Student: The target is a DUF6314 domain-containing protein from Pseudonocardiaceae.

Target sequence: MQYWPVPDLAAYFGGAWRLDREIRTADGDPAGEVTGTATFTEAGGVLVYHEEGELRLGGYTGPVTRTLHYRPAGPGRAAVHFDHGGFFHDLDLRTGHWTADHPCRADFYRGEYCVTGAARWRQEWAVRGPAKDHVIVSRFTR

Starting nanobody, numbered sequentially along its chain: DVQLQESGGGLVQAGGSLRLSCAASGSIDSFFIVGWWRQAPGKEREFVARIYFMGQILLADSVKGRFTISIDSAENTLALQMNRLKPEDTAVYYCFAVNKKLYWGQGTQVTVSS

A model of the two together, with the target as the first chain:
């Protein structure tokens, strides 16, 4: 797999992206999807990520929205925080690929970033825990 | 095959508080979404609140600042804390949960008197 290096996060991510998200069970079976948009906007030295979309899952349909703050930490690097300020994960996309961990109560979330072109990247988040069976893949294009 | 059972409903005066609980027959943490809807007499059901992937919360505008949704993993329950209740909050409150399928509870009545 050849990745697209991202030494300047603002230059690569800034602006609007199409969001296509797939939700799968641990067995790999499709369970749901999200379609929508995501934006990165520079504000006060921070990249503000905001997504809006429509979730369809098991007969449920409804809006989803999420805001994250990517706080720069050097070329290609950031500390990613939730909107309320809590730390989420670190990020280093100088090679265009990154794995991150986020412990949350009894569960463990493992994330993967893959940048695969000038206007194409994805994230995957797997949940590990006694009751876990979720994998969520988010694809971003423009 | 998943059963959801609400509790904690009742009669309360305006300005008061109630805490609803929803017990699940399976693990509450196994669902992609857990949340609450409500339906007042003669009205369509209305979204109230939900928790989604990684604890992401959405509240209806009509309840923001007054209602709080949470999961208690140790008790295997979903909770809705309702503060500063208004007569307009009078409704049957339904717990719901989503995995591959959408599951509903049977509902619990909340009545707010003026």
């Amino acid at each position: 797999m050849q990745y697209w290096p991202v030494p300047d996060l603002a230059a690569y991510f800034g602006g609007a992206w199409r969001l296509d998200r797939e939700i799968r069970t641990a067995d790999g079976d499709p369970a749901g999807e999200v379609t929508g948009t995501a934006t990165f906007t520079e504000a006060g030295g921070v990249l503000v990520y905001h997504e809006e979309g429509e979730l369809r899952l098991g007969g449920y349909t409804g809006p989803v929205t999420r805001t994250l703050h990517y706080r720069p930490a050097g070329p290609g690097r950031a500390a990613v925080h939730f909107d309320h300020g809590g730390f989420f994960h670190d990020l280093d996309l100088r090679t265009g690929h990154w794995t991150a961990d986020h412990p949350c109560r009894a569960d463990f979330y493992r994330g993967e970033y893959c940048v695969t072109g000038a206007a194409r990247w994805r994230q995957e988040w797997a949940v590990r825990g006694p009751a876990k069976d979720h994998v969520i893949v988010s694809r971003f294009t423009r | 095959d998943v059963q959801l059972q609400e509790s904690g409903g009742g009669l309360v005066q305006a300005g008061g508080s109630l805490r609803l609980s929803c017990a699940a027959s399976g693990s509450i943490d196994s669902f992609f979404i857990v949340g609450w809807w409500r339906q007042a007499p003669g009205k369509e059901r209305e979204f109230v609140a939900r928790i989604y992937f990684m604890g992401q919360i959405l509240l209806a505008d009509s309840v923001k600042g007054r209602f709080t949704i949470s999961i208690d993993s140790a008790e295997n329950t979903l909770a809705l804390q309702m503060n500063r209740l208004k007569p307009e909050d009078t409704a049957v409150y339904y717990c719901f949960a989503v995995n591959k399928k959408l599951y509903w509870g049977q509902g619990t009545q909340v009545t707010v008197s003026s």

Every structure and binding outcome here comes from prediction, not from measurement.

Does Phe32Leu make the nanobody a weaker binder of the target?

Tutor: No, predicted binding is about unchanged. In CDR1, Phe32 rests against the target's Ile23, Ala31, Leu57 and His134. Leucine keeps only Leu57 and His134, but the binder's backbone gains hydrogen bonds from Asp29 to target Lys132 and from Met54 to target Tyr109, which may compensate. The starting design remains the current lead.

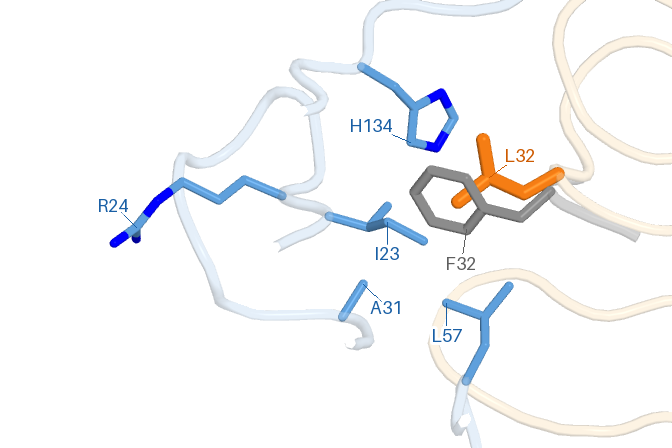
Phe32Leu, with the old side chain gray, the new one orange, and target residues including Ile23, Leu57 and His134 blue. Each close-up shows one of several predicted models, with close polar atoms joined by dashes; the text goes by what most predictions agree on, which may be fewer bonds.

Student: Which way does binding move with Val98Tyr?

Tutor: Sharply downward, in the prediction. Val98 in CDR3 sits against the target's Leu57 and Tyr60. The tyrosine variant cannot be placed reliably on the target, so there are no new contacts to read. Its ring may be too large for the space, and valine stays.

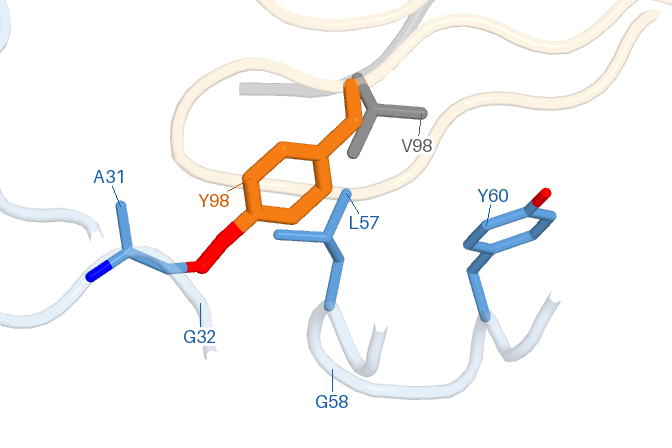
Val98Tyr beside target Leu57, Gly58 and Tyr60.

Student: Is Asn99Leu an improvement or a regression over the current lead?

Tutor: A predicted improvement, and it is carried forward. This CDR3 position is peripheral: asparagine grazes target Leu57 and Gly58, and leucine grazes Ala31 and Leu57. Elsewhere, binder Phe32 reaches target Thr25, while target Tyr60 gains contact with binder Arg50 and loses it with Val98. These shifts don't clearly explain the gain.

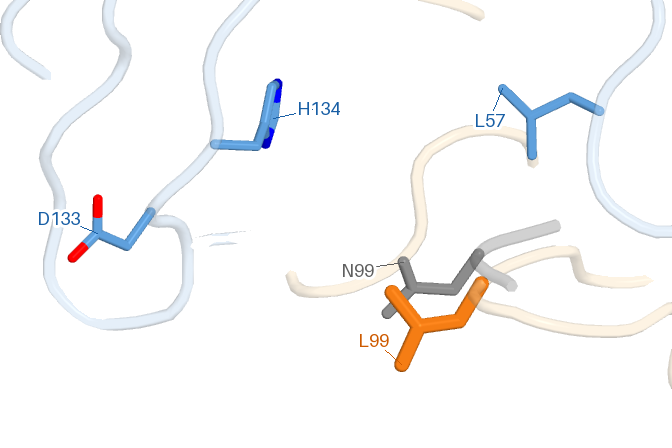
Asn99Leu with target Leu57, Asp133 and His134.

Student: Does Arg50Lys + Gln56Asn leave binding intact?

Tutor: Yes, modelled binding is essentially untouched, and the current lead stands. Both positions are in CDR2. Lysine keeps arginine's hydrogen bonds to target Tyr60 and the Pro63 backbone, but no longer lies against Tyr60. Gln56 only brushes target Thr65 and Arg66, whereas asparagine settles against Arg66. Among other shifts, binder Tyr52 trades contact with target Leu55 for a hydrogen bond to the Thr65 backbone. Gains and losses may cancel.

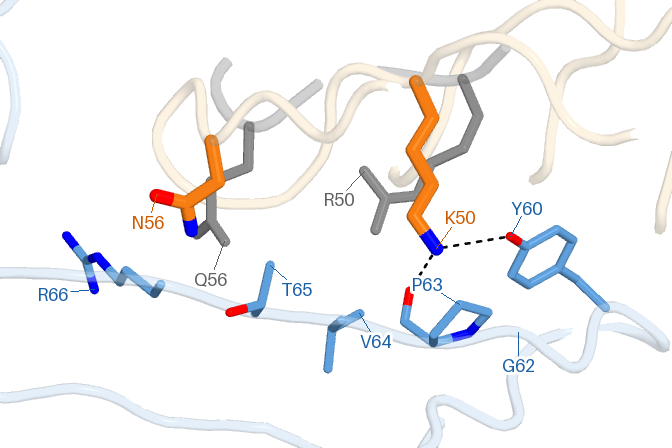
Arg50Lys + Gln56Asn near target Tyr60, Pro63, Thr65 and Arg66.

Student: Does Phe32Ser + Leu99Ile weaken binding?

Tutor: Yes, it is predicted to be far weaker, and both are dropped. Phe32 covers the target's Ile23, Thr25, Ala31, Leu57 and His134, while Leu99 hardly reaches the surface. The variant yields no trustworthy complex. A small, polar serine would plausibly leave that largely nonpolar patch uncovered, but this step cannot separate the substitutions.

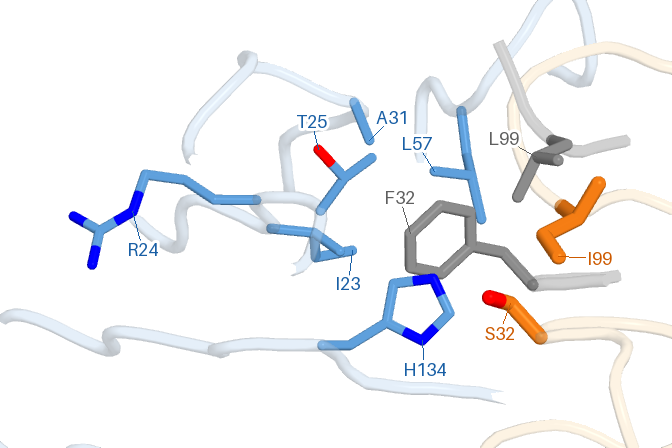
Phe32Ser + Leu99Ile with target Ile23, Thr25, Ala31, Leu57 and His134.

Student: In which direction, if any, does Phe53Leu shift binding?

Tutor: Upward: predicted binding improves, and Leu53 joins the current lead. In CDR2, phenylalanine touches target Tyr109, Val127 and Ile136. Leucine retains only Ile136, and binder Phe32 loses target Thr25. Lost contacts don't explain a gain, though a smaller hydrophobic side chain may fit here more easily.

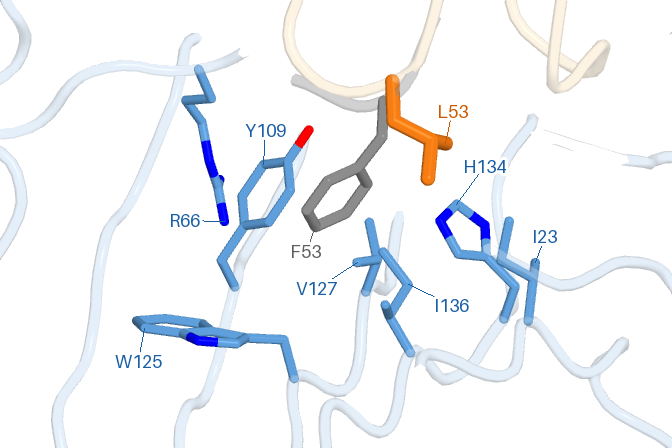
Phe53Leu among target Tyr109, Trp125, Val127 and Ile136.

Student: For binding, is Gly55Asp + Leu102Ile an improvement or a regression?

Tutor: An improvement, as computed, and both are kept. Position 55 in CDR2 makes no lasting target contact as either residue. Position 102 in CDR3 keeps its backbone hydrogen bond to the backbone of target Gly58, and isoleucine adds contact with Gly59 and Tyr60. That closer fit is a plausible cause, but neither substitution is tested alone.

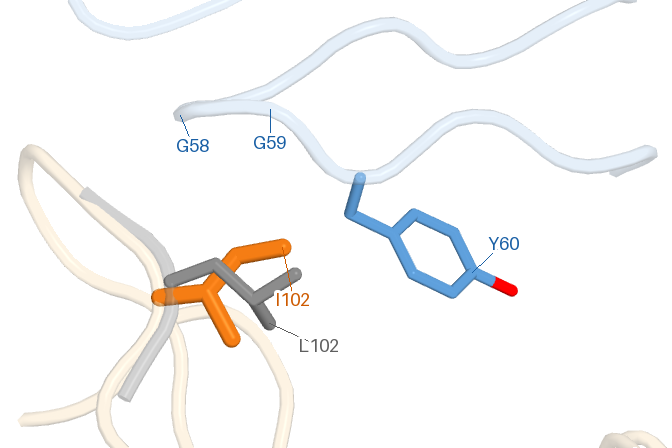
Leu102Ile alongside target Gly58, Gly59 and Tyr60.

Student: Is binding preserved with Phe32Asn + Arg50Lys?

Tutor: No, the pair impairs predicted binding and is set aside. Of the target patch under Phe32, asparagine touches only Leu57. Lys50 again keeps the hydrogen bonds without lying against target Tyr60. Binder Ile33 and Tyr52 also lose hydrophobic contacts, although binder Asp29 gains a salt bridge to target Arg105. Since lysine is tolerated in the earlier pair, suspicion falls on Asn32, without proof.

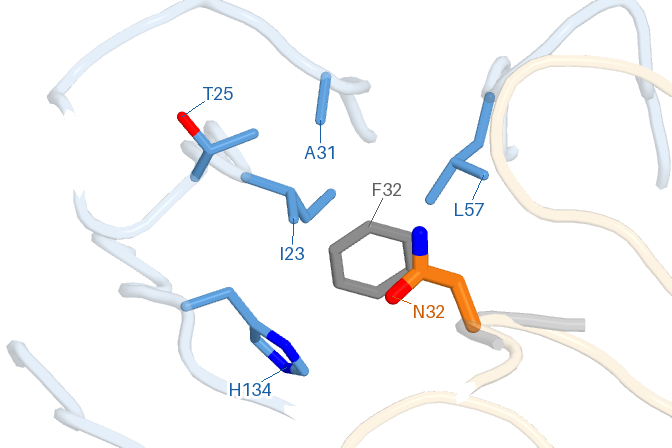
Phe32Asn facing target Ile23, Thr25, Ala31, Leu57 and His134.

Student: Does Phe96Tyr make this a weaker binder?

Tutor: Yes, much weaker in the prediction, so Phe96 stays. Either ring at this CDR3 position meets target Tyr60, and the visible loss is a salt bridge from binder Lys100 to target Asp27. That hardly accounts for so large a drop. Perhaps the added hydroxyl lacks room or a hydrogen-bonding partner.

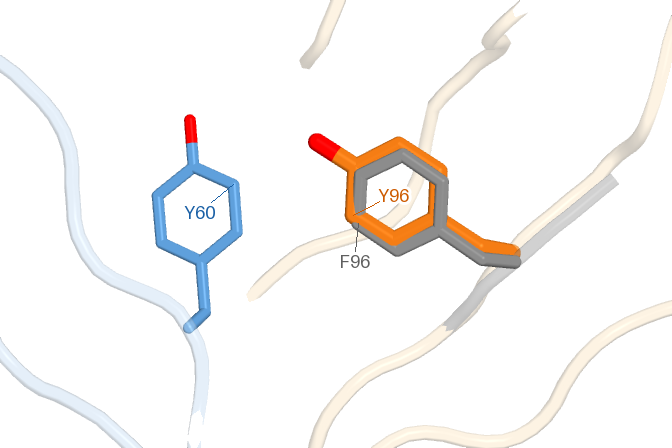
Phe96Tyr next to target Tyr60.

Student: What direction does binding take with Phe96Trp + Val98Ser?

Tutor: Steeply downward, as modelled, and neither is kept. Tryptophan still meets target Tyr60, but serine only skims Leu57 and Gly58, where valine sits firmly. Binder Ile102 also loses its backbone hydrogen bond to target Gly58 and its contact with Tyr60. A bulkier ring, a missing hydrophobic side chain or both may unseat this part of CDR3.

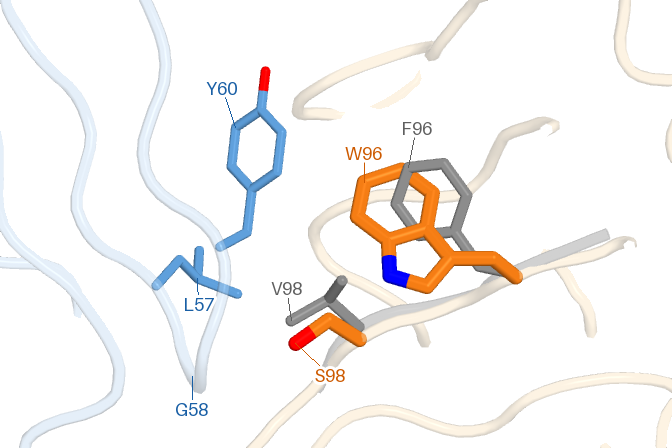
Phe96Trp + Val98Ser with target Leu57, Gly58 and Tyr60.

Student: Is Gln56Asn on its own an improvement or a regression?

Tutor: A predicted improvement, giving a new current lead. Glutamine only brushes target Thr65 and Arg66, while asparagine hydrogen-bonds to the Thr65 backbone. Being one carbon shorter seems to put the amide in register with that strand. Asn56 lacks this bond in the earlier pair with Arg50Lys, so its benefit may depend on the surrounding residues.

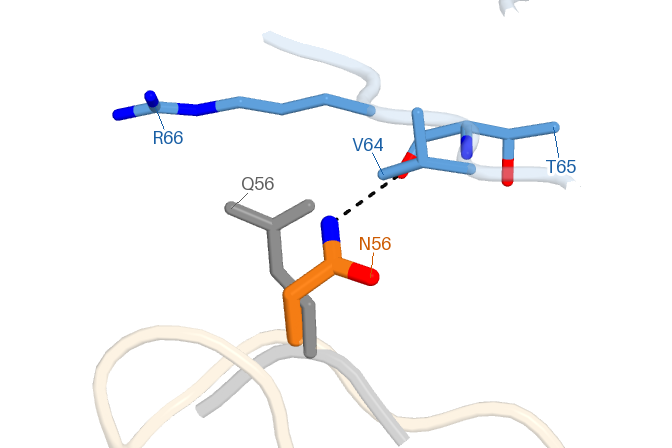
Gln56Asn beside target Val64, Thr65 and Arg66.

Student: Does the reversion Leu99Asn leave binding intact?

Tutor: Yes, computed binding is about the same, and Leu99 stays. Both residues graze target Leu57 and Gly58, and asparagine also grazes Ala31. Leucine's earlier advantage does not show in this background, which suggests that position 99 is no anchor.

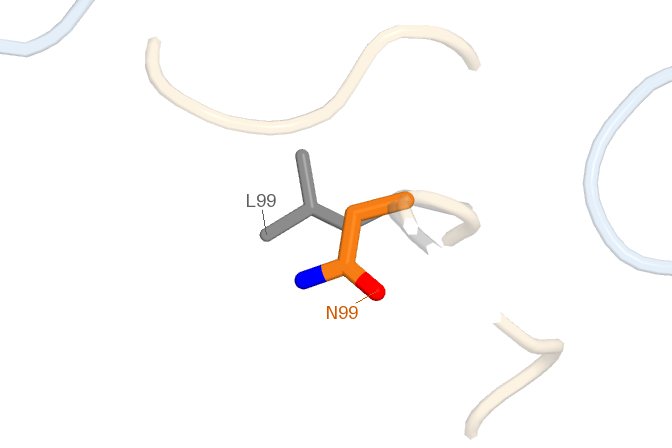
Leu99Asn, with no target residue near enough to draw.

Student: Does Ile33Thr weaken binding?

Tutor: Yes, it is expected to bind more weakly, so isoleucine is retained. Ile33 in CDR1 nestles against the target's Leu55, Leu57 and Tyr60, whereas threonine makes only glancing contact with the leucines. It is similarly branched but smaller and polar, probably a poorer match for this hydrophobic cluster.

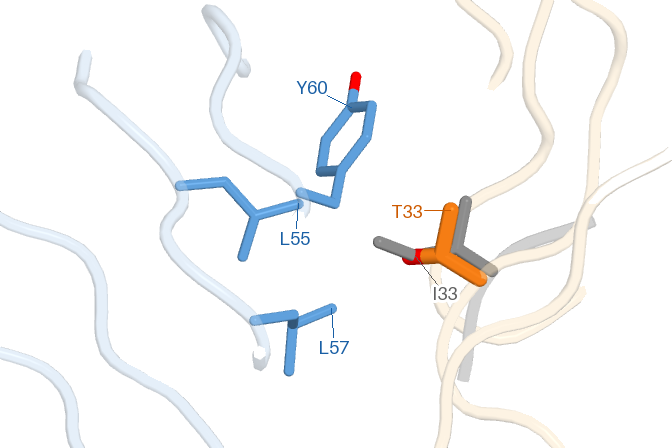
Ile33Thr with target Leu55, Leu57 and Tyr60.

Student: Which way does Asn56Trp move binding?

Tutor: Downward: predicted binding deteriorates greatly, and Asn56 stays. Tryptophan leans on target Arg66 but gives up the hydrogen bond to the Thr65 backbone. Binder Val98 regains contact with target Tyr60, yet the added contacts apparently cannot replace a well-placed amide.

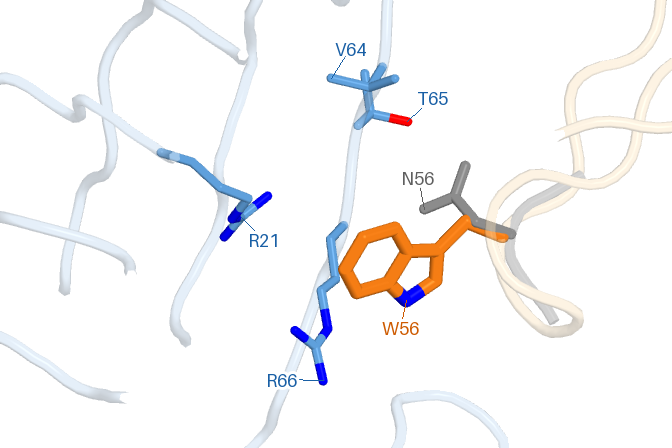
Asn56Trp near target Arg21, Val64, Thr65 and Arg66.

Student: Against the current lead, is Leu53Met + Asn56Val an improvement or a regression?

Tutor: A large predicted regression, so neither is adopted. Methionine extends leucine's contact with target Ile136 to Ile23 and His134. Valine only skims target Val64 and Thr65, and its side chain cannot hydrogen-bond. Losing the Thr65 bond would fit the tryptophan result, although methionine may share the blame.

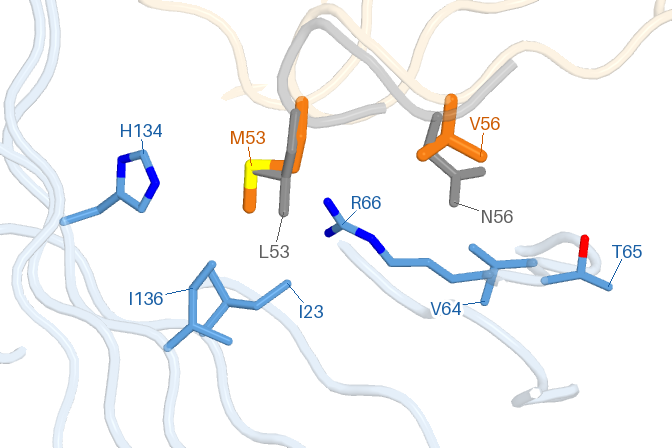
Leu53Met + Asn56Val with target Ile23, Val64, Thr65, His134 and Ile136.

Student: Does Asn56Tyr leave binding intact?

Tutor: No, it impairs modelled binding, though less than tryptophan does, and the current lead is unchanged. Tyrosine lies against target Arg66 and hydrogen-bonds to it, but the bond to the Thr65 backbone is gone. The new polar contact may soften that loss without making up for it.

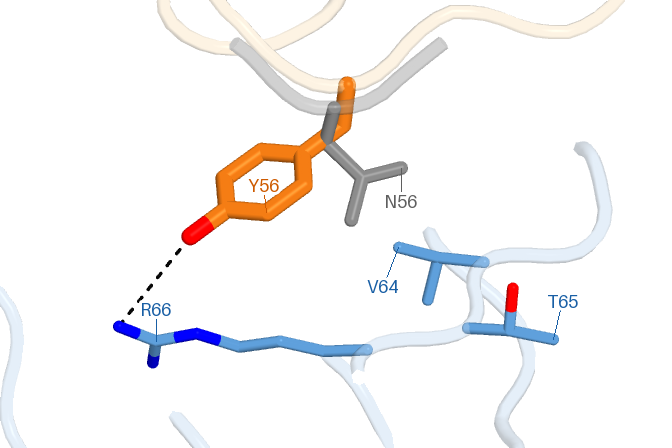
Asn56Tyr alongside target Val64, Thr65 and Arg66.

Student: Does Arg50Phe make the nanobody a weaker binder?

Tutor: Yes, far weaker by prediction, and arginine stays. Arg50 lies against target Tyr60 and hydrogen-bonds to both that residue and the Pro63 backbone. Phenylalanine still touches Tyr60 but makes neither bond, and the nanobody docks differently. Those bonds may help set its orientation.

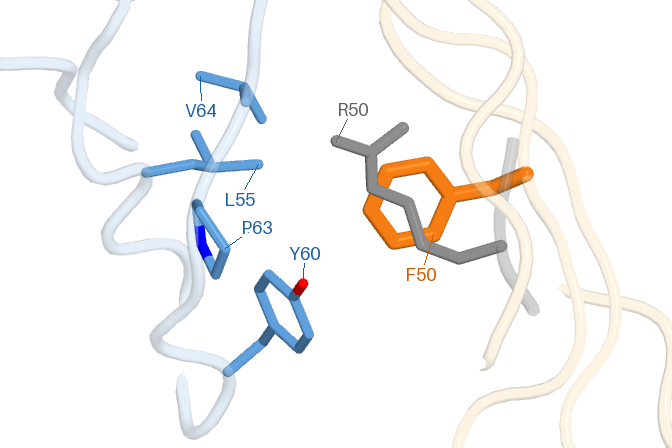
Arg50Phe among target Leu55, Tyr60, Pro63 and Val64.

Student: What is the direction of any change with Arg50Leu?

Tutor: Strongly downward in predicted binding, so it is not kept. Leucine loses arginine's interactions with target Tyr60 and Pro63 and meets Leu57 instead, again with altered docking. Aromatic and aliphatic replacements both fare badly, which suggests that this position needs a long hydrogen-bond donor.

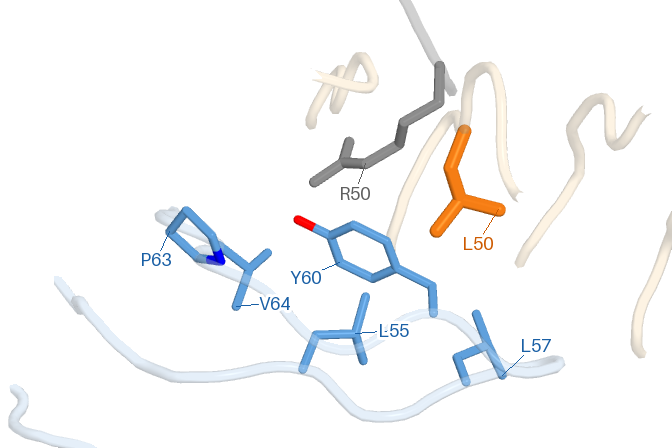
Arg50Leu with target Leu55, Leu57, Tyr60 and Pro63.

Student: Which design comes out best overall?

Tutor: The one carrying Phe53Leu + Gly55Asp + Gln56Asn + Asn99Leu + Leu102Ile. It is predicted to bind far better than the starting nanobody, and its interface is modelled with confidence.

Its sequence: DVQLQESGGGLVQAGGSLRLSCAASGSIDSFFIVGWWRQAPGKEREFVARIYLMDNILLADSVKGRFTISIDSAENTLALQMNRLKPEDTAVYYCFAVLKKIYWGQGTQVTVSS

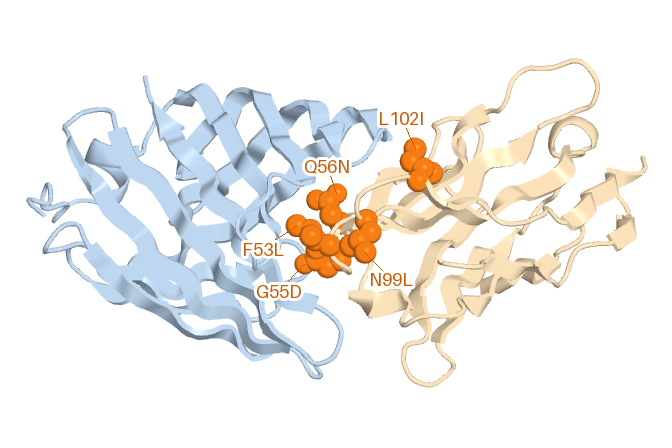
The whole final complex, with the target pale blue, the binder pale orange and the side chains that differ from the start as orange spheres.

Student: What does this target want from a binder?

Tutor: The predictions favor closely fitted hydrophobic side chains around the target's Leu55, Leu57 and Tyr60. Binder Ile33, Phe96 and Val98 supply them, and Phe32 extends the cover toward target Ile23 and His134, with leucine also tolerated at that position. At binder position 53, leucine does better than phenylalanine despite touching less.

They also favor hydrogen bonds to the target's backbone: from binder Arg50 to Pro63, from Asn56 to Thr65, and from the Ile102 backbone to Gly58. That points to a long donor at position 50 and a short amide at 56. Binder Ser30, Tyr52 and Leu58 add contacts, and Lys100 forms a salt bridge with target Asp29, but none of these is varied, so their preferences remain unknown.

In the binder, the predictions argue against hydrophobic replacements at 50, aromatic rings at 56, threonine at 33, and tyrosine at 96 or 98. Small polar residues at 32 or 98, tryptophan at 96 and valine at 56 also look unfavorable, though they appear only in paired substitutions. Overall, they favor side chains that fit the space and preserve those backbone bonds over ones that simply add bulk.